Student: The target is the endoribonuclease YbeY from Acidobacteriota: MGRRSGRVIALETTLLNRQRKVAIDRTALERFLGRLTRHVPPGTANAWSVCLVSDRRIRQLNREFRCTDRVTDVLSFSGDGEPDPDGNLYLGDVVISASSAKREAGLHGHSLRKELQTLVLHGYLHLLGYDHETDDGCMMRLQRRLQRELIDAGAEQ

The starting design is an 86-residue minibinder: MTEKERKIKERLKELLERKGLTLEDFKEEVRKIAEEYGVKAGYFSMVVPEKDESLLRLGEENENLEVTPLKDGKVRVSLFRLEEDE

Structure prediction before any mutation:
């Protein structure tokens, strides 16, 4: 956003939609990605991606890597911490099943938009190094706060 | 990142920089890398120049490979698995 910080200017957030079964409001989700990274900057990283996939694809990835978030159908693949030759650091990939998100939205009484934003938030915190399995509840407290600030209420207007 | 992972990443980068890379060539070379280093699964992400359309086509054809166009004539390639199933 700003021209005064090279890290902010260089931040590349990519949204890929690799499934066609569920209609996606791309603009709303991209706007959320911007709000999220401005609110919780990715530190020294200057790129990351969110990829929307099918149930088949995420089950395949989950089986192969066993890097499951057993709460949701989201997977996070952290970058290796090594800059590319241009000095850019890649935070990683967040992979989400759009169909699973739609089912969970229905079960929770949420819109698909809110469910996708929640899954993105969760995956992003994992890319930042939070781990709700080992951190004394720190990640979940942070996630709940950010959900209130960025997802649940007037932040969406 | 371990030294082994760094060497694998450099080998993958060299492979992905080839012009006219086919799915069969890619699968064979990745199999060789996996065998040489004794690694079955791994996540690797890197930026390479977009030399022709072969990488984008490869990403569409191979579920273990995501290819994302970037600004300035580059692509990001994310590989989610080195070893092919038997």
């Amino acid at each position: 956003m700003g021209r005064r910080s090279g890290r902010v200017i260089a931040l590349e957030t990519t949204l890929l939609n690799r499934q066609r079964k569920v209609a996606i409001d791309r603009t709303a989700l991209e706007r959320f990605l911007g709000r999220l990274t401005r609110h919780v900057p990715p530190g020294t990283a200057n790129a990351w991606s969110v990829c929307l996939v099918s149930d088949r694809r995420i089950r395949q990835l989950n089986r192969e890597f066993r890097c499951t978030d057993r709460v949701t159908d989201v997977l996070s693949f952290s970058g290796d911490g090594e800059p590319d030759p241009d000095g850019n650091l890649y935070l990683g990939d967040v992979v989400i099943s759009a169909s699973s998100a739609k089912r969970e939205a229905g079960l929770h009484g949420h819109s698909l938009r809110k469910e996708l934003q929640t899954l993105v938030l969760h995956g992003y915190l994992h890319l930042l190094g939070y781990d709700h399995e080992t951190d004394d509840g720190c990640m979940m407290r942070l996630q709940r706060r950010l959900q209130r600030e960025l997802i649940d209420a007037g932040a969406e207007q | 990142m371990t030294e082994k992972e760094r060497k694998i990443k450099e080998r993958l980068k060299e492979l992905l920089e080839r012009k006219g890379l086919t799915l069969e060539d890619f699968k064979e070379e990745v199999r060789k890398i996996a065998e040489e280093y004794g690694v079955k699964a791994g996540y690797f992400s890197m930026v390479v120049p977009e030399k022709d359309e072969s990488l984008l086509r490869l990403g569409e054809e191979n579920e273990n490979l995501e290819v994302t166009p970037l600004k300035d004539g580059k692509v990001r390639v994310s590989l989610f698995r080195l070893e092919e199933d038997e």

How does it sit?

Tutor: Mostly through its three strands. Binder Y43 and F80 meet a patch around target F77, while binder S45 and R76 rest on target Y90. Salt bridges join binder R6, K9 and K74 to acidic target loops. All structures and outcomes here are computed predictions, untested by experiment.

Student: What does E to M at position 66 do? This strand glutamate lies against target R18 and forms a salt bridge with it.

Tutor: The mutant outperforms the starting design in silico and becomes the parent sequence. M66 packs against target L16 and C51, so covering that nonpolar spot is probably worth more than the charge pair.

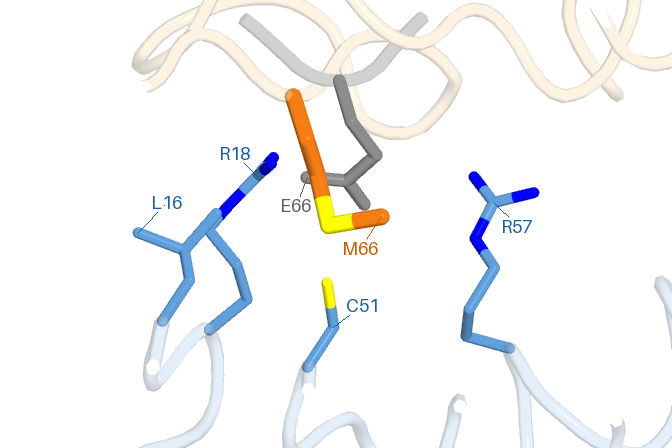
E to M at position 66 near target L16, R18 and C51, with the old side chain gray, the new one orange and target residues blue. Each close-up shows one of several predicted models, with close polar atoms joined by dashes; the text counts only contacts that most of the models share.

Student: And A to L at position 41, where a strand alanine touches target E64 and F65?

Tutor: That is predicted to be tolerated, without gain, so A41 stays. Leucine finds no lasting contact, though binder E63 now rests on target R57, perhaps compensating.

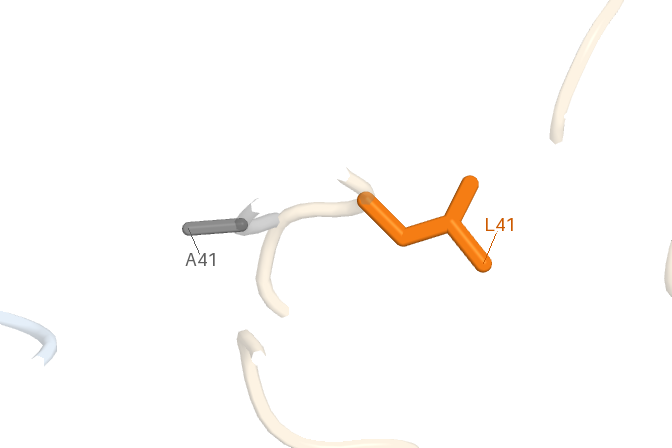
A to L at position 41, with the old binder overlaid on the new pose.

Student: K9, in the first helix, pairs with target D80. What about K to F at position 9?

Tutor: The replacement is expected to hurt. Phenylalanine only grazes D80, and the likely cost is the lost salt bridge.

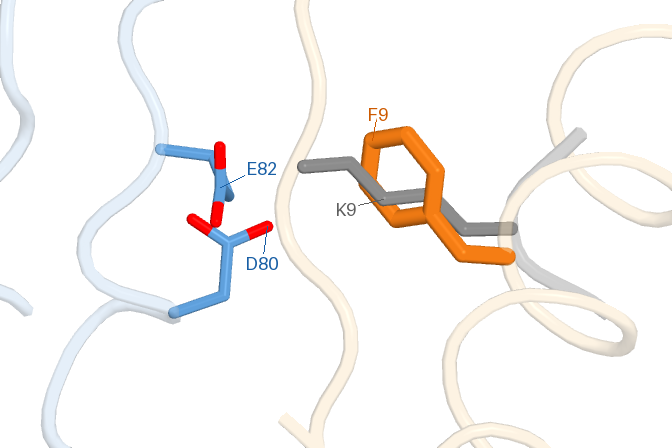
K to F at position 9, near target D80 and E82.

Student: How about R to N at position 76? That strand arginine lies on target Y90.

Tutor: It is predicted to be severely damaging, and the binder cannot be placed with confidence. Asparagine may be too short to cover the ring, and it lacks the charge.

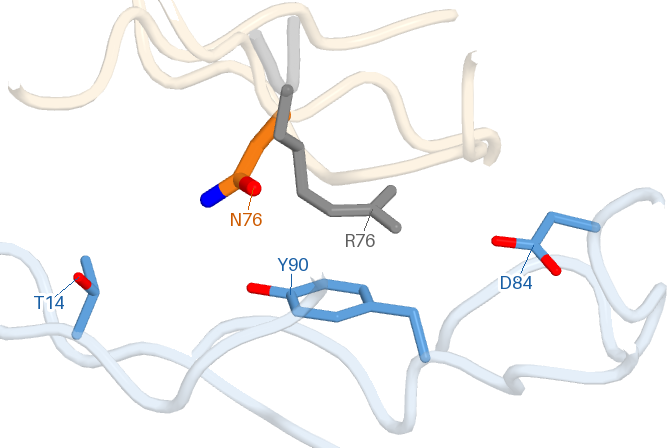
R to N at position 76, near target T14, D84 and Y90.

Student: In the parent sequence, loop residue E63 forms salt bridges with target R56 and R57. What of E to K at position 63?

Tutor: The mutant performs about equally in silico and is not kept. K63 has a backbone hydrogen bond to R57, and the salt bridges seem dispensable.

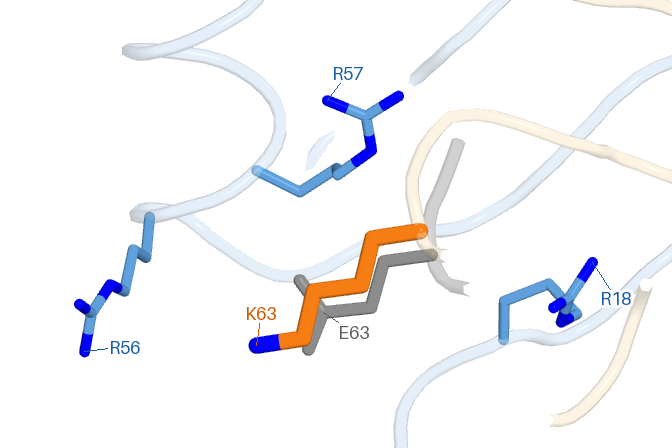
E to K at position 63, near target R56 and R57.

Student: Strand residue Y43 contacts target F65, F77 and D93, hydrogen bonding to the aspartate. How does Y to G at position 43 fare?

Tutor: It underperforms drastically in silico, with no reliable pose. Glycine offers neither ring nor hydroxyl, and may also loosen the strand.

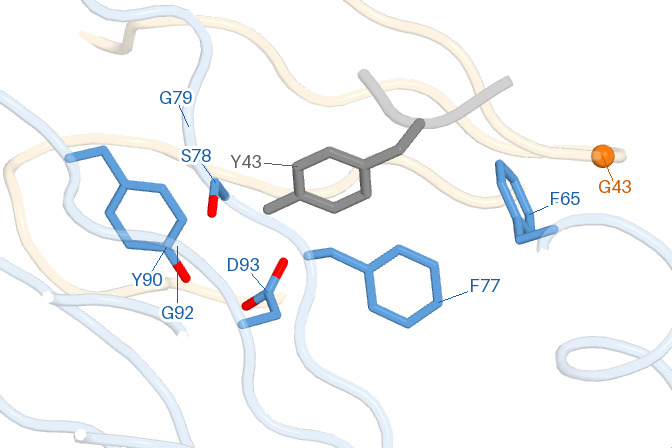
Y to G at position 43, overlaid on the earlier pose, with target F65, F77 and D93.

Student: What about K to E at position 74, whose strand lysine pairs with target D86?

Tutor: The reversal is predicted to be tolerated, though K74 stays. E74 sits near the like charge of D86 without evident penalty, suggesting this pair contributes little.

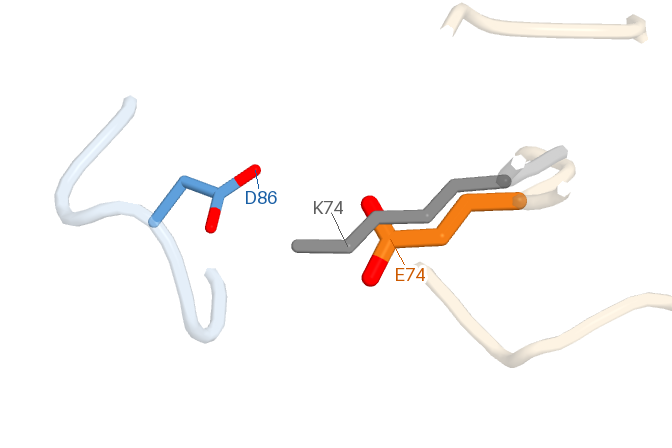
K to E at position 74, beside target D86.

Student: On the same strand, S78 hydrogen bonds to target D93. What does S to R at position 78 bring?

Tutor: This is predicted to be advantageous, and it joins M66 in the parent sequence. R78 forms a salt bridge with D93, packs against it and target Y90, and hydrogen bonds to target S49 and Y90. Its reach and several hydrogen bond donors probably let it engage all three together.

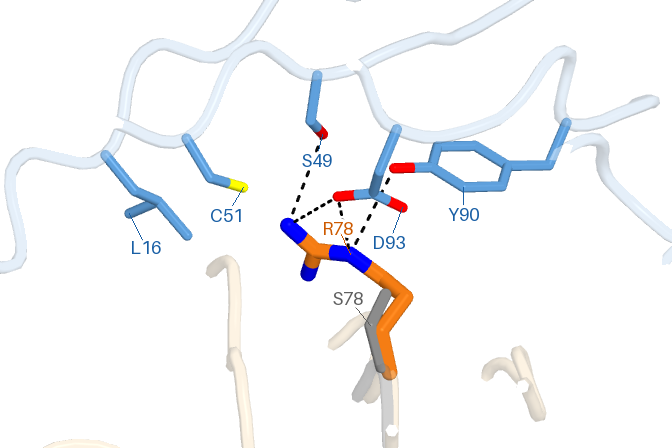
S to R at position 78, among target S49, Y90 and D93.

Student: And E to D at position 53, a loop site with no persistent target contact?

Tutor: It is expected to make no real difference and is left out. Aspartate stays clear of the target too.

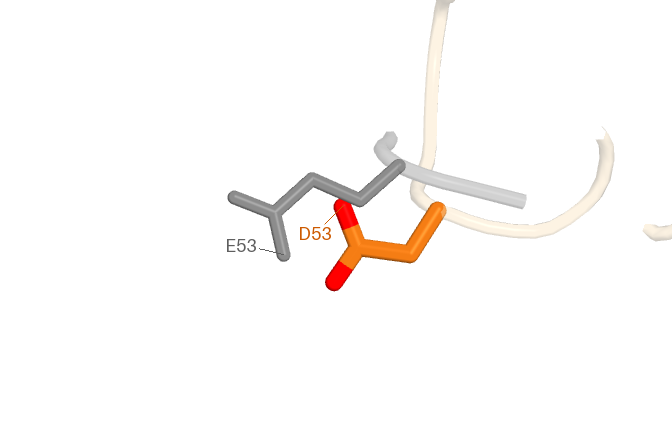
E to D at position 53, with no target residue close enough to show.

Student: With R78 engaging target S49, Y90 and D93, what happens with R to Y at position 78?

Tutor: That is expected to hurt badly. Tyrosine keeps the S49 hydrogen bond and packs on target L16 and C51, but abandons Y90 and D93. Binder S45 also leaves Y90. The new packing apparently cannot replace the charged network.

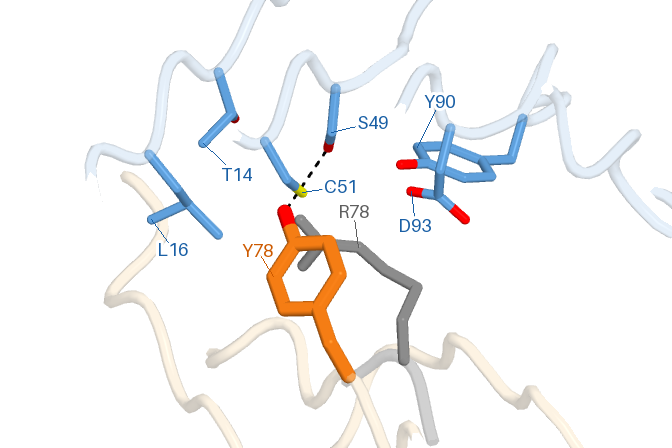
R to Y at position 78, near target L16, S49, C51, Y90 and D93.

Student: Strand residue R81 has a salt bridge to target E64. How does R to T at position 81 do?

Tutor: It outperforms the parent sequence in silico and is carried forward. Threonine makes no stable contact itself, but binder A41 and F80 now pack on target F65, and binder L82 on E64, while F80 leaves target D93. The shorter side chain may let its neighbours settle against that target helix.

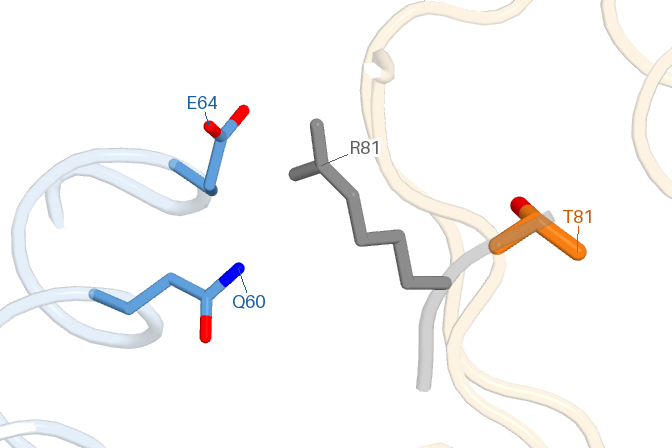
R to T at position 81, near target Q60 and E64.

Student: The terminal M1 rests on target D80 and E82. What about M to D at position 1?

Tutor: The replacement is predicted to be neutral, so M1 remains. Aspartate loses both contacts, which suggests they matter little.

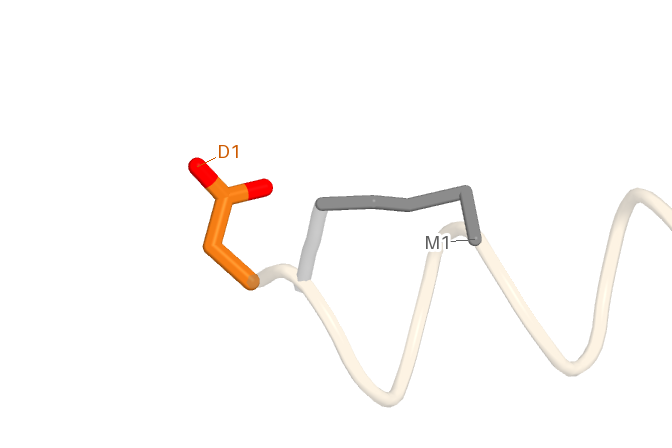
M to D at position 1, with the old binder overlaid on the new pose.

Student: What of A to I at position 41, where alanine again sits against target E64 and F65?

Tutor: This mutant underperforms sharply in silico. Isoleucine makes no steady contact, binder F80 shifts from target F65 toward D93 and V95, and binder R6 loses target E82. Since leucine was tolerated, size alone is no explanation. Branching near the backbone, or the changed parent sequence, may matter.

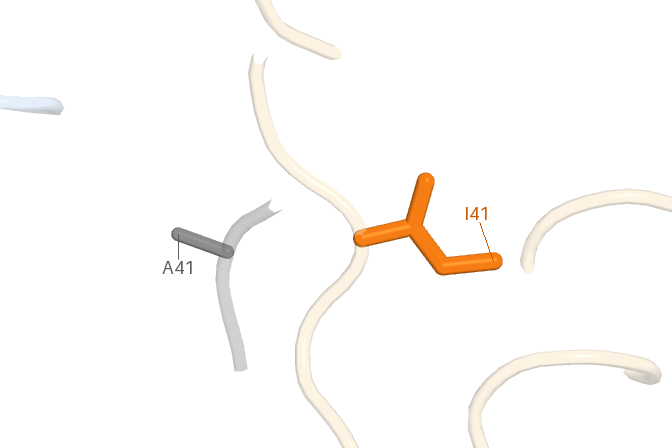
A to I at position 41, with the old binder overlaid on the new pose.

Student: R76 now bridges to target E12 and D84 while lying on Y90. And R to G at position 76?

Tutor: It is predicted to be highly damaging. Glycine loses all three, and binder S45 slips off Y90. As with asparagine, the long, positive side chain is probably what is missed.

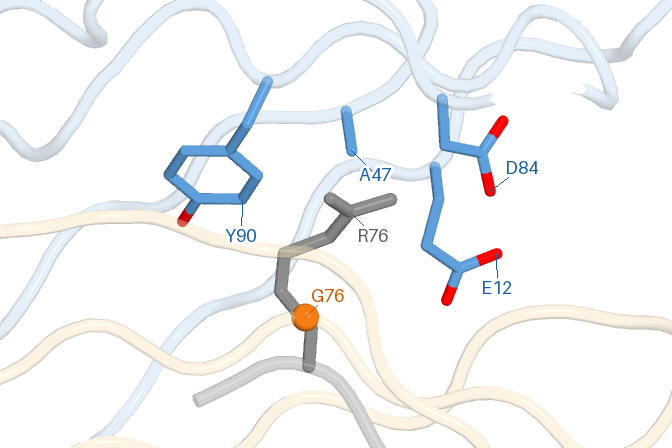
R to G at position 76, near target E12, D84 and Y90.

Student: How about R to K at position 78, again at the site touching target S49, Y90 and D93?

Tutor: That is expected to hurt. Lysine keeps the D93 salt bridge, the packing and the S49 hydrogen bond, but not the hydrogen bond to Y90. Binder R76 also loses target D84. Charge alone seems insufficient without arginine's broad guanidinium group.

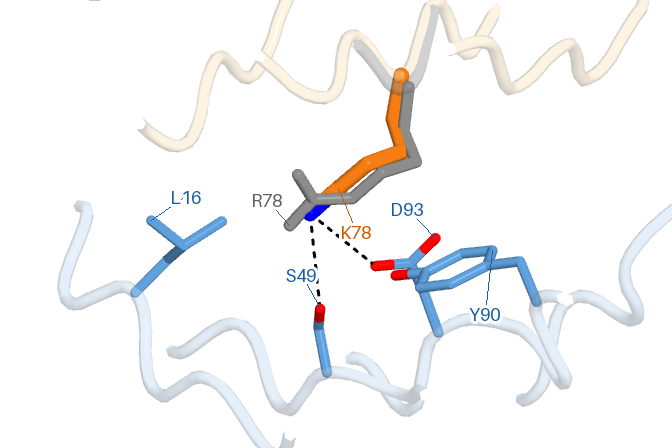
R to K at position 78, among target S49, Y90 and D93.

Student: E63 now pairs with target R56, and meets R57 through packing and a backbone hydrogen bond. What about E to L at position 63?

Tutor: The mutant underperforms in silico. Leucine retains both R57 contacts but loses R56, while binder R78 loses target S49 and binder F80 leaves target F65. Lysine was tolerated without the salt bridge, so this loop may simply prefer a polar residue.

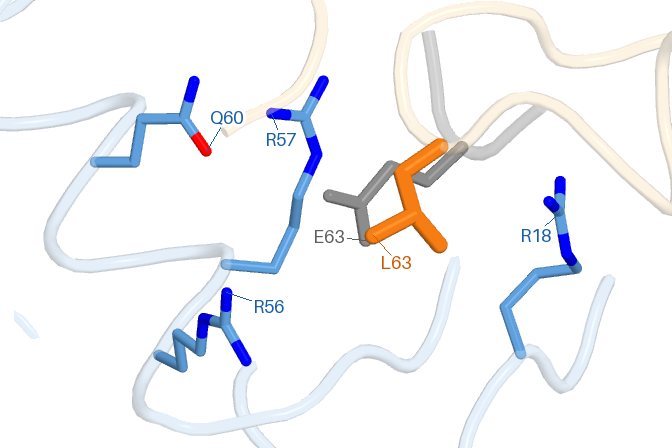
E to L at position 63, near target R56 and R57.

Student: Which design is best overall?

Tutor: The one carrying M66, R78 and T81, which far outperforms the start in silico and has a confidently predicted interface: MTEKERKIKERLKELLERKGLTLEDFKEEVRKIAEEYGVKAGYFSMVVPEKDESLLRLGEENENLMVTPLKDGKVRVRLFTLEEDE

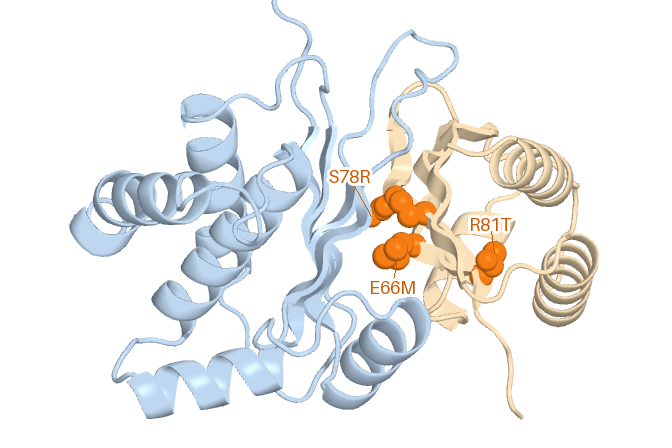
The final complex, with the target pale blue, the binder pale orange and the changed side chains as orange spheres.

Student: So what does this target want from a binder?

Tutor: The predictions favor arginines at binder positions 76 and 78, facing target Y90 and the acids E12, D84 and D93. They favor tyrosine at 43 against target F65, F77 and D93, with binder F80 packed nearby, though F80 itself was never varied. Methionine at 66 suits target L16 and C51, and lysine at 9 suits target D80. Alanine at 41 and threonine at 81 appear to leave room for the target helix bearing E64 and F65.

They disfavor stripping the side chain from 43, shortening 76, lysine or tyrosine at 78, isoleucine at 41, phenylalanine at 9 and leucine at 63. Salt bridges are not equally valuable: those at 63 and 74 look optional, and those at 66 and 81 are better traded for packing.